# Side-chain swaps in a minibinder against FlgN

The target, flagellar protein FlgN from Cohnella: MAIQEVISVLERLVEAHEELIALSKSKRESIMSNDVDLLSKTMKQENKLIQTLSDLERERIAASARVLEENGVKAGGSVTLRQVMSSVSDREHSLLLAELEDRLRTQLKELRASNDLNQQLIQHSIDFINLSIELIVPQHDDSYIYRNPSAYSQDNSGAGIYNKRV

The starting binder, 88 residues long: MNLTPEEVAELFKEKFKPLLDKVEKLIENGSDGDEFLELFNEVFKFQLVLAPGNEEAQEKLEEVMSDPDKTKKFAKKFYKFFKKLFNQ

In silico complex, binder last:
């Protein structure tokens, strides 16, 4: 029956999101330790899992459409989990769908928070390197105060504009 | 879940404190540039992965990494600056 397909796909989505959360934590470990190999490995695994999630989401939409069709409900375009839950009269299925939906919602919040922390740590690491480069870059040779290239004509006698073209 | 800017800054300090401690030891030991280069190689490689679109920064990092004496000079400036920063 199509409802069992929806339940199965949702369970696989929960498992895949748990793996994504674990990978987000591994990515943070790589950022904290400056571990290029761990970062590369984690990003490869993340990319594969994102593809799996895309496939599972397509499966969920298709199975959900079949449930609605079996229950005499017409659905436009994308079918939501809430629509499937509204169409199901079996109490056991309704409770399981609600539990899976709540778990997925919680996992998405956790994943977003974990990824946001990673992005903040990445941005701080980038700022650190930019500052460190300023410590080693001579200000006078390759990194002068840039003027707007379109305005360099007034200053070509005194400033030494680096860019020959605008 | 979401950390404050102060909590993020403390994680950043935790990230780099081991590096600063190792640089301090190399300075105290009078180590030459090869030891500094070995220490910073992974940090620079990691940063190049994080910011691949900054060609100027990549060229300057490669210049520093190409010469152990330049790496040593960089490491001493880095230590002096961030020791001050992290003690605040």
């Amino acid at each position: 029956m199509a409802i069992q397909e929806v339940i199965s796909v949702l369970e696989r989505l929960v498992e895949a999101h748990e793996e994504l959360i674990a990978l987000s934590k591994s990515k943070r470990e790589s950022i904290m330790s400056n571990d290029v190999d761990l970062l590369s490995k984690t990003m490869k695994q993340e990319n594969k899992l994102i593809q799996t999630l895309s496939d599972l989401e397509r499966e969920r939409i298709a199975a959900s459409a079949r449930v609605l069709e079996e229950n005499g409900v017409k659905a436009g375009g994308s079918v939501t989990l809430r629509q499937v839950m509204s169409s199901v009269s079996d109490r056991e299925h309704s409770l399981l769908l609600a539990e899976l939906e709540d778990r997925l919602r919680t996992q998405l919040k956790e994943l977003r928070a974990s990824n946001d922390l990673n992005q903040q740590l990445i941005q701080h690491s980038i700022d650190f390197i930019n500052l460190s480069i300023e410590l080693i870059v001579p200000q006078h040779d390759d990194s002068y105060i840039y003027r707007n290239p379109s305005a360099y004509s007034q200053d070509n006698s005194g400033a030494g504009i680096y860019n020959k073209r605008v | 879940m979401n950390l404050t800017p102060e909590e993020v800054a403390e994680l950043f300090k935790e990230k780099f404190k081991p590096l600063l401690d190792k640089v301090e030891k190399l300075i105290e030991n009078g180590s030459d540039g090869d030891e500094f280069l070995e220490l910073f190689n992974e940090v620079f490689k990691f940063q190049l992965v994080l910011a691949p679109g900054n060609e100027e920064a990549q060229e300057k990092l490669e210049e520093v990494m190409s010469d152990p004496d330049k790496t040593k000079k960089f490491a001493k400036k880095f230590y002096k600056f961030f020791k001050k920063l992290f003690n605040q």

The binder's four helices meet two mostly helical stretches of the target. One runs from S30 to L39 and includes a short loop at N34 and D35. The other centers on a long helix that presents greasy side chains such as L121, F128, I129 and I133.

All structures and binding effects here come from computation, with nothing measured. Each trial is made on the best design so far and compared with it. Swaps are always in the binder, and target residues are labelled as such from here on.

## Trial 1: F46Y

F46Y is predicted to destabilize the complex. In helix 2, F46 nestles against target S30, I31, N34, D35, V36 and L39. Tyrosine adds only a hydroxyl, but the variant cannot be placed reliably on the target, so there are no new contacts to explain the loss. F46 stays.

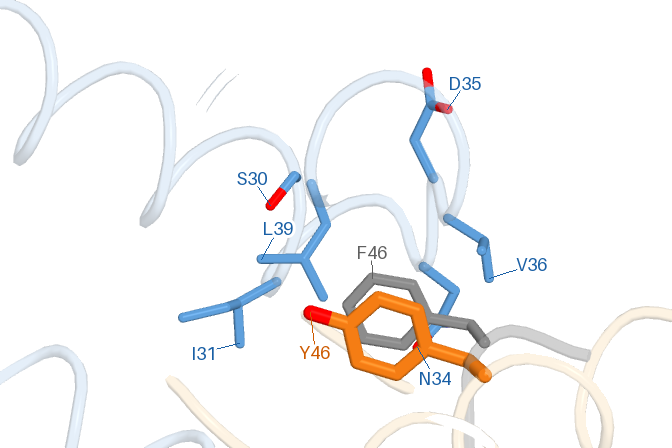
F46Y beside target S30, I31, N34, D35, V36 and L39, with the old side chain gray, the new one orange and target residues blue. These views use one predicted model apiece and draw its polar contacts as dashes; some don't hold up in repeat predictions, and the text doesn't count them.

## Trial 2: E42K

E42K leaves predicted stability about the same. E42, in helix 2, only grazes target N34 and V36, and lysine grazes N34 alone. Elsewhere, binder L11 loses touch with target M32. Charge probably matters little at this edge, and the swap is not kept.

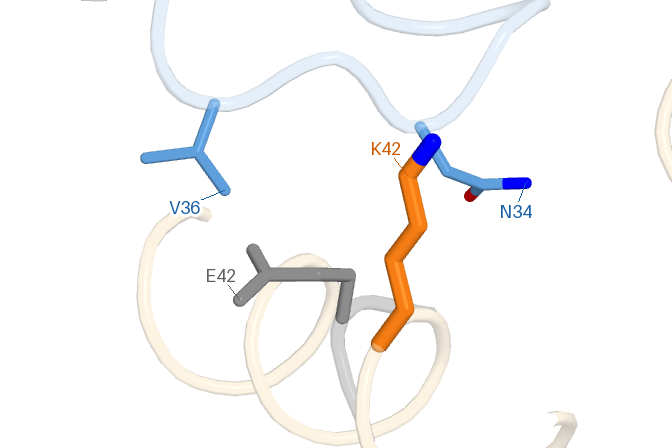
E42K near target N34 and V36.

## Trial 3: E42Q + F46M + E56K + F74V

Together, these four swaps make no appreciable difference to predicted stability. M46 holds on to target N34, D35, V36 and L39 but gives up S30 and I31. In helix 4, V74 keeps target I136 and loses S132. Position 42 remains peripheral, and position 56, in helix 3, has no lasting contact either way. Smaller hydrophobic side chains seem tolerable here, but the starting design stands.

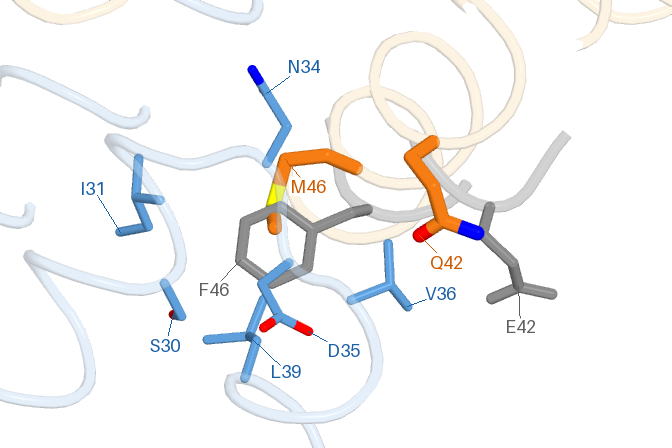
F46M and E42Q with target S30, I31, N34, D35, V36 and L39.

## Trial 4: V49I + K77N

This pair is predicted to stabilize the complex greatly, and it becomes the best design so far. In helix 2, position 49 trades target L39 for V36 as it grows to isoleucine. In helix 4, N77 still touches target L135 but lacks the lysine's hydrogen bond to that backbone.

Other binder residues adjust: V43 meets target N34, Q47 hydrogen bonds to the backbone of target I126, and F16 moves from target F128 to S125. The gain may come from better overall seating, and neither swap can be credited alone.

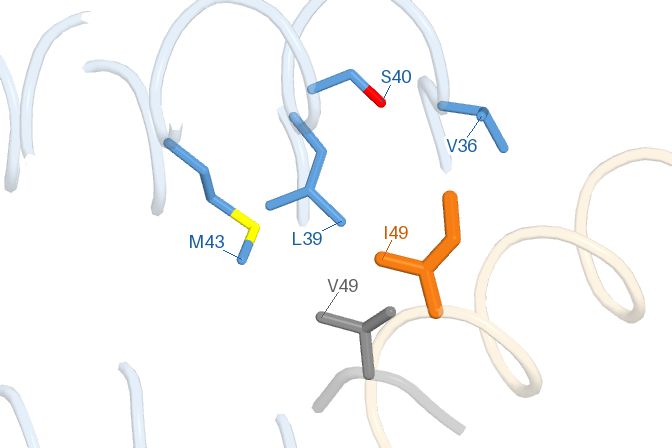
V49I with target V36, L39, S40 and M43.

## Trial 5: E42S + E56L + K60V + F74V

The prediction for this set is a less stable complex. K60, in helix 3, forms a salt bridge with target E134 and lies against V137 and Q139, whereas valine merely brushes target I133. V74 exchanges target I129 for I136, and S42 and L56 make only glancing contact. Binder L61, F78 and L85 also lose packing. The missing charge pair and looser grip on the long helix plausibly both contribute, and the set is dropped.

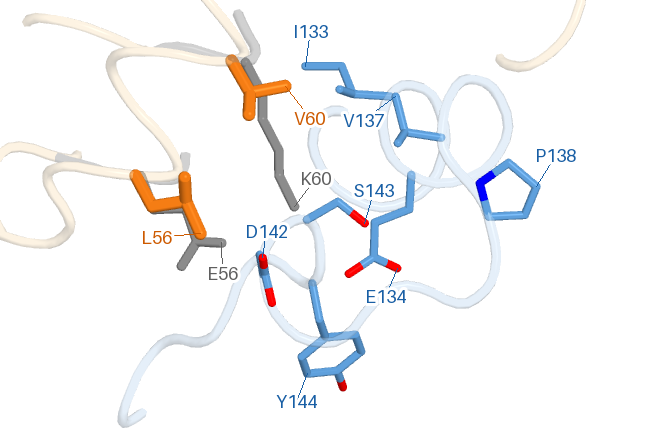
K60V and E56L near target I133, E134, V137, S143 and Y144.

## Trial 6: F81L

F81L is predicted to stabilize the complex and is carried forward. In helix 4, the phenylalanine covers target F128, L131, S132 and L135. Leucine keeps the first three, while nearby binder F78 gains target I129. A smaller side chain that is still greasy may let the helices settle together more comfortably.

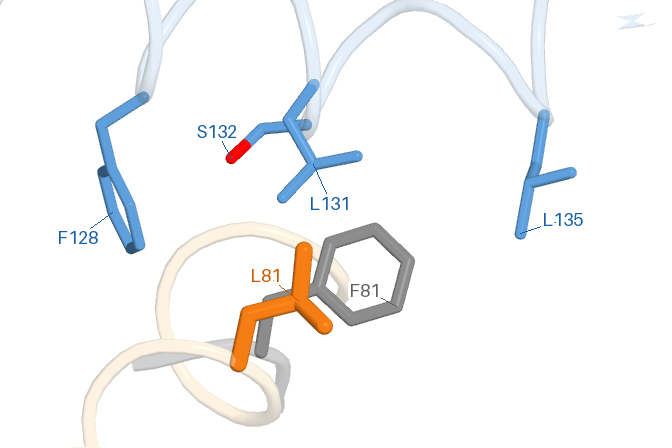
F81L against target F128, L131, S132 and L135.

## Trial 7: V43P + F46V

Predicted stability hardly moves with these two helix 2 swaps. P43 touches target N34 as valine does. V46 retains target N34, V36 and L39 but cannot reach S30, I31 or D35. Its neighbors may compensate, since binder E42 now rests on target V36 and binder I49 shifts to target L39 and M43. Neither swap is adopted.

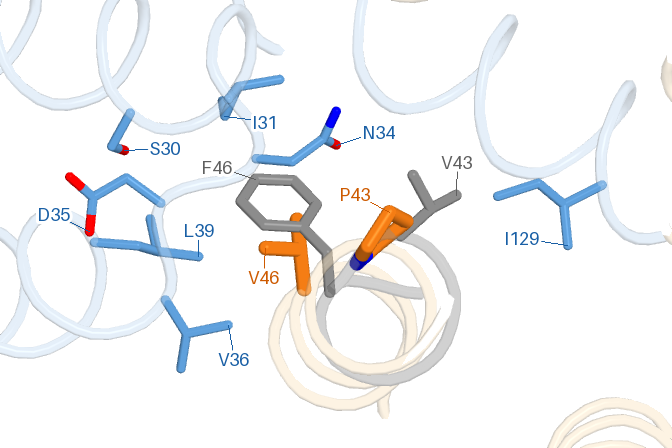
F46V and V43P near target S30, I31, N34, V36, L39 and I129.

## Trial 8: K15N + L81R

A large destabilization is predicted for this pair, which is discarded. In helix 1, N15 preserves the lysine's hydrogen bonds to target N34 and the I31 backbone, along with its packing on M32. R81 likewise touches the same residues as leucine, but it brings a charge against hydrophobic target F128 and L131. That is a likely cost, though the swaps are not tested separately. Binder Q47 also trades its hydrogen bonds to target I126 and N130 for one to S125.

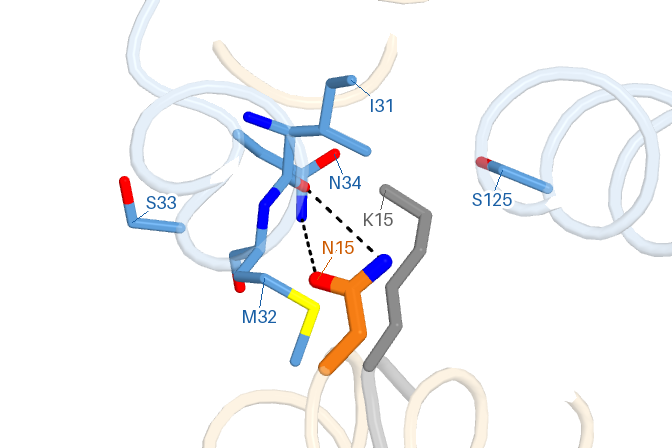
K15N beside target I31, M32, N34 and S125.

## Trial 9: A51I + L61V + V64I + K70F

These swaps are predicted to destabilize the complex severely and are set aside. Beforehand, loop residue A51 sits against target I126, L61 and V64 of helix 3 share target I133, and K70 of helix 4 skims target I136. The variant has no dependable pose. Added bulk and branching could spoil a close fit, but no culprit can be identified.

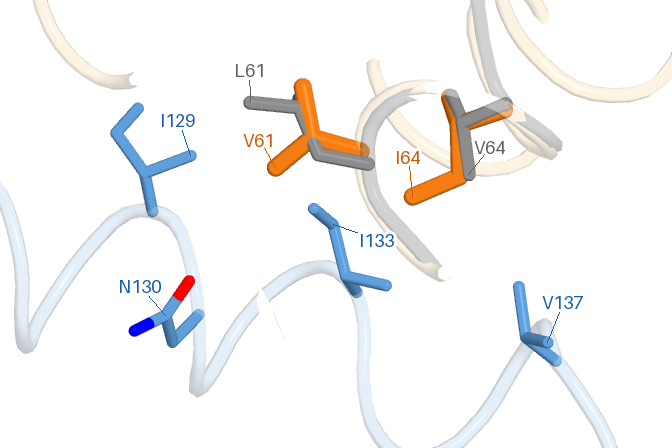
V64I and L61V laid onto the earlier design's pose, near target I129, N130, I133 and V137.

## Trial 10: V43A + L61S

Combining V43A with L61S is predicted to destabilize the complex. A43 loses the valine's contact with target N34, and small, polar S61 hardly reaches target I133, which leucine covers. Binder K60 moves onto I133, but Q47 lets go of target I126 and F78 of target I129. Thinner hydrophobic packing is a reasonable explanation, so V43 and L61 stay.

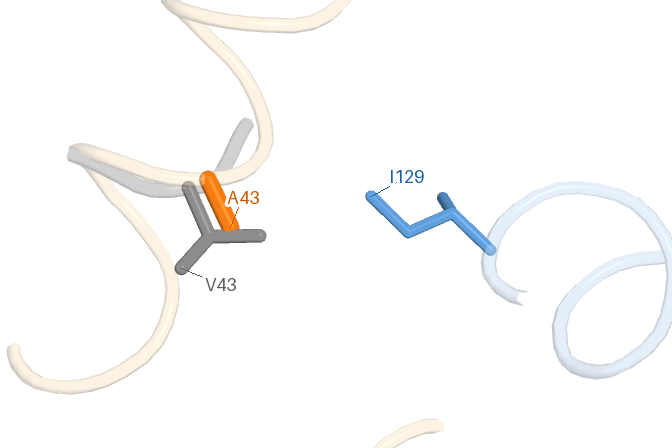
V43A near target I129, with the old binder laid onto the new pose.

## Trial 11: L11E + F12P + E42S + F74A

The complex is predicted to be far less stable with these four, and none is kept. In helix 1, L11 contacts target L117, while F12 spans target H124, S125 and F128. F74 covers target I129, S132 and I133, and E42 is marginal. No trustworthy pose emerges. Removing three hydrophobic contact residues while putting proline into a helix probably harms both interface and fold.

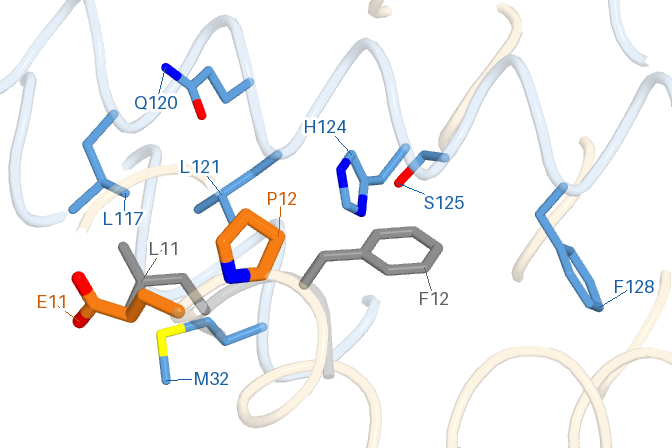
F12P and L11E with target M32, L117, L121, H124, S125 and F128.

## Trial 12: K15A + E42N + F46I + N77K

This combination is predicted to be roughly neutral. A15 keeps target M32 but loses the lysine's hydrogen bonds, while N42 gains one to the backbone of target N34. I46 covers only target N34, V36 and L39, and the restored K77 lies on target L135 and I136. Gains and losses may cancel, which suggests that neither K15 nor N77 is indispensable. The best design so far is unchanged.

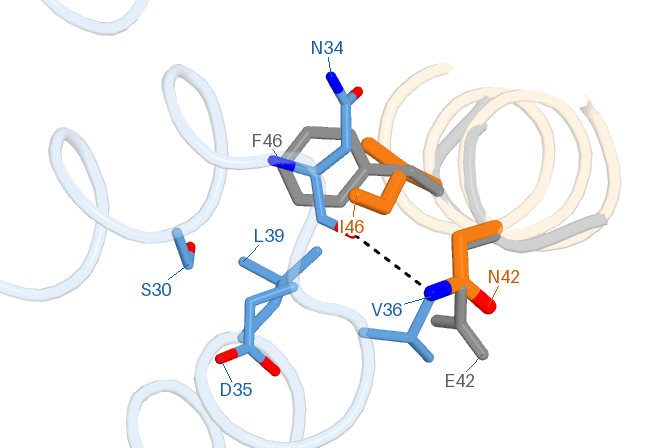
F46I and E42N near target S30, N34, D35, V36 and L39, with the old binder laid onto the new pose.

## Trial 13: L3M + L85F

Little changes in predicted stability with L3M + L85F. M3, in the N-terminal loop, touches target L117 just as leucine does. F85, in helix 4, keeps target F128 and adds L131. Leucine apparently suffices at both positions, and both leucines remain.

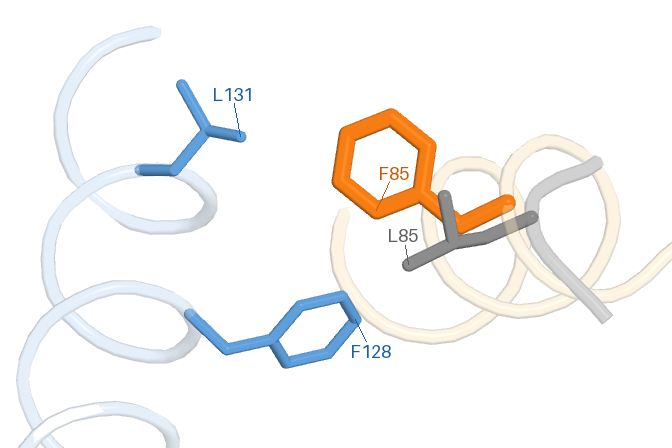
L85F against target F128 and L131.

## Trial 14: K15P + E56A + K70R + F74W

This set is predicted to destabilize the complex sharply and goes no further. Its pose is too uncertain to read contacts from. Proline could distort helix 1 where K15 bonds to target I31 and N34, and tryptophan may be too large for F74's place on target I129, S132 and I133. E56 and K70 have little contact to lose, making their swaps less obvious suspects.

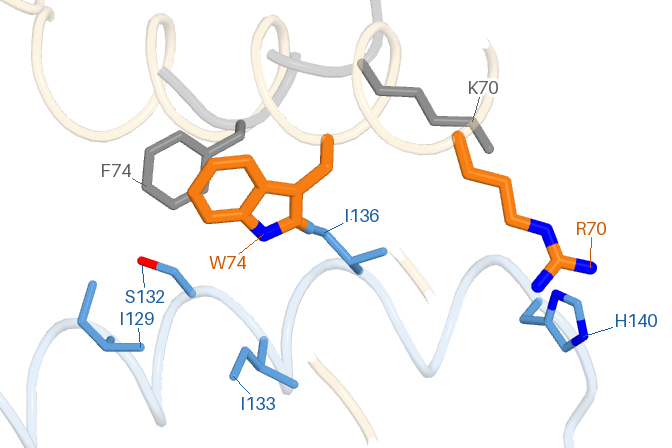
F74W and K70R near target I129, S132, I133, I136 and H140.

## Trial 15: K45M + I49Y

The modelled complex is about as stable with this pair as without it. Position 45, in helix 2, skims target V36 either way. Y49 extends the isoleucine's contact with target V36 to L39 and S40, but binder V43 and A51 lose target N34 and I126. Position 49 seems to have room for a ring without a net benefit, and the pair is not retained.

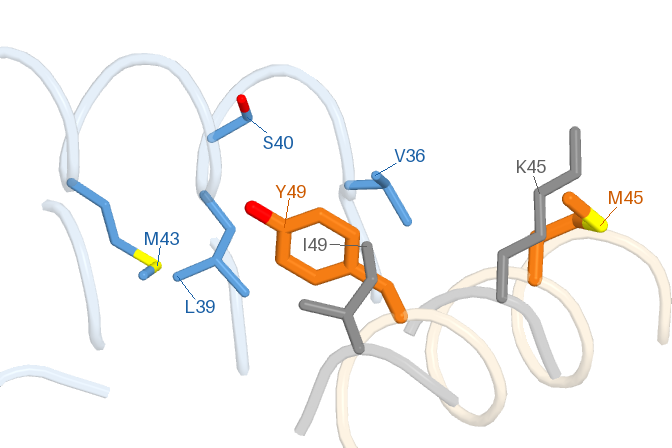
I49Y and K45M with target V36, L39, S40 and M43.

## Trial 16: E14D

Swapping E14 for aspartate is predicted to destabilize the complex. The helix 1 glutamate lies against target M32, which aspartate scarcely reaches. Since the charge is the same, the likely causes are the missing methylene and aspartate's poorer fit in helices. E14 stays.

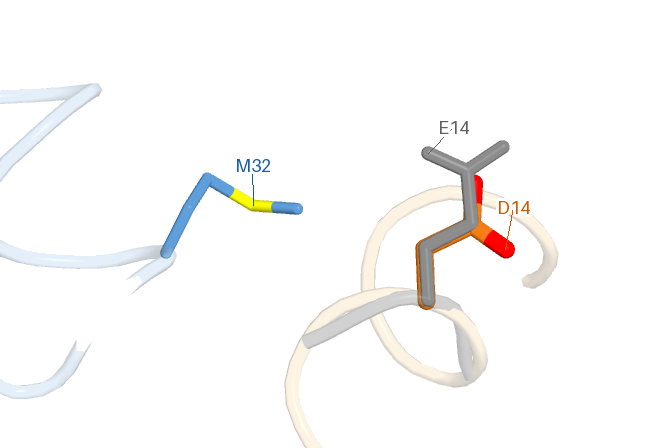
E14D beside target M32, with the old binder laid onto the new pose.

## Trial 17: L11F + F12I + F46Y + F82L

These four swaps are predicted to stabilize the complex and are carried forward. The pose shifts, and F11 leaves the leucine's partner, target L117, to bridge both target stretches through I31, M32, L121 and S125. The smaller I12 keeps only target F128, which L82 in helix 4 also retains. Y46 preserves the phenylalanine's packing and adds hydrogen bonds to target S30 and the backbones of S30 and I31. The backbones of binder M1 and L3 now bond to target Q120.

F46Y alone is predicted to destabilize the starting complex, so its value may depend on the surrounding residues and pose. No single swap can claim this gain.

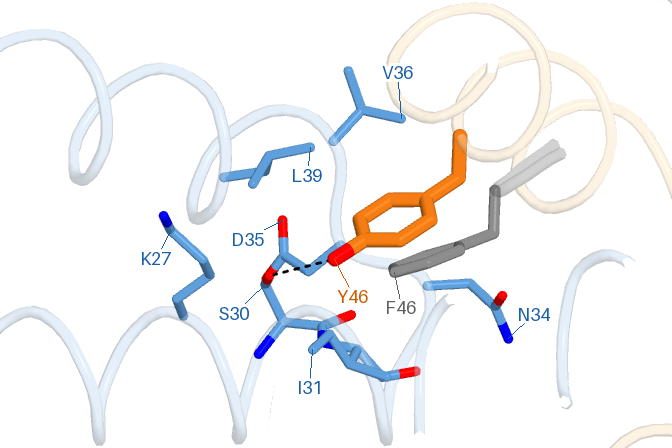
F46Y with target K27, S30, I31, N34, D35, V36 and L39.

## The resulting design and what FlgN favors

The best design overall carries L11F + F12I + F46Y + V49I + K77N + F81L + F82L: MNLTPEEVAEFIKEKFKPLLDKVEKLIENGSDGDEFLELFNEVFKYQLILAPGNEEAQEKLEEVMSDPDKTKKFAKNFYKLLKKLFNQ

Its complex is predicted to be far more stable than the starting one, and the interface is modelled with confidence.

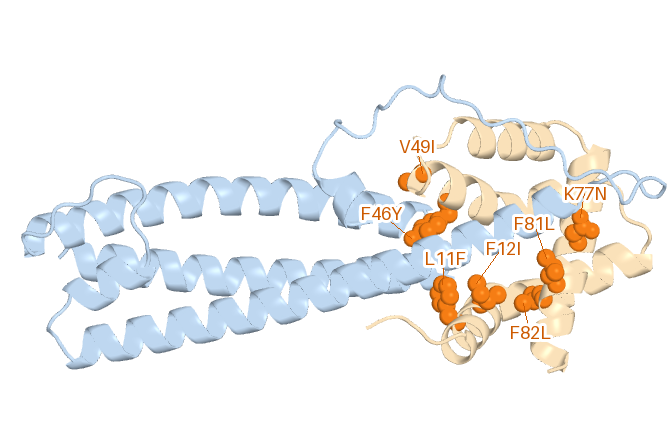
The whole final complex, with the target pale blue, the binder pale orange and side chains that differ from the start as orange spheres.

The predictions favor well-fitted hydrophobic cover along the target's long helix. Binder I12, F16, F78, L81 and L82 surround target F128, while binder L61, V64 and F74 cover target I133. Bigger is not always better, since leucine outperforms phenylalanine at position 81.

On the other target stretch, the predictions favor a hydrophobic side chain at binder position 46, with tyrosine's hydrogen bonds appearing in the final combination. Binder I49 covers target V36 and L39, F11 links the two stretches, and position 14 prefers glutamate to aspartate beside target M32. Polar support comes from binder K15 at target I31 and N34, Q47 at target I126 and N130, K60 at target E134, and N77 at the backbones of target S132 and L135.

The predictions argue against charged or small polar residues on the greasy contacts, prolines in helix 1, and drastic size changes at position 74. Each of those warnings comes from combined swaps, so they are less certain than the single-swap results at positions 14 and 81.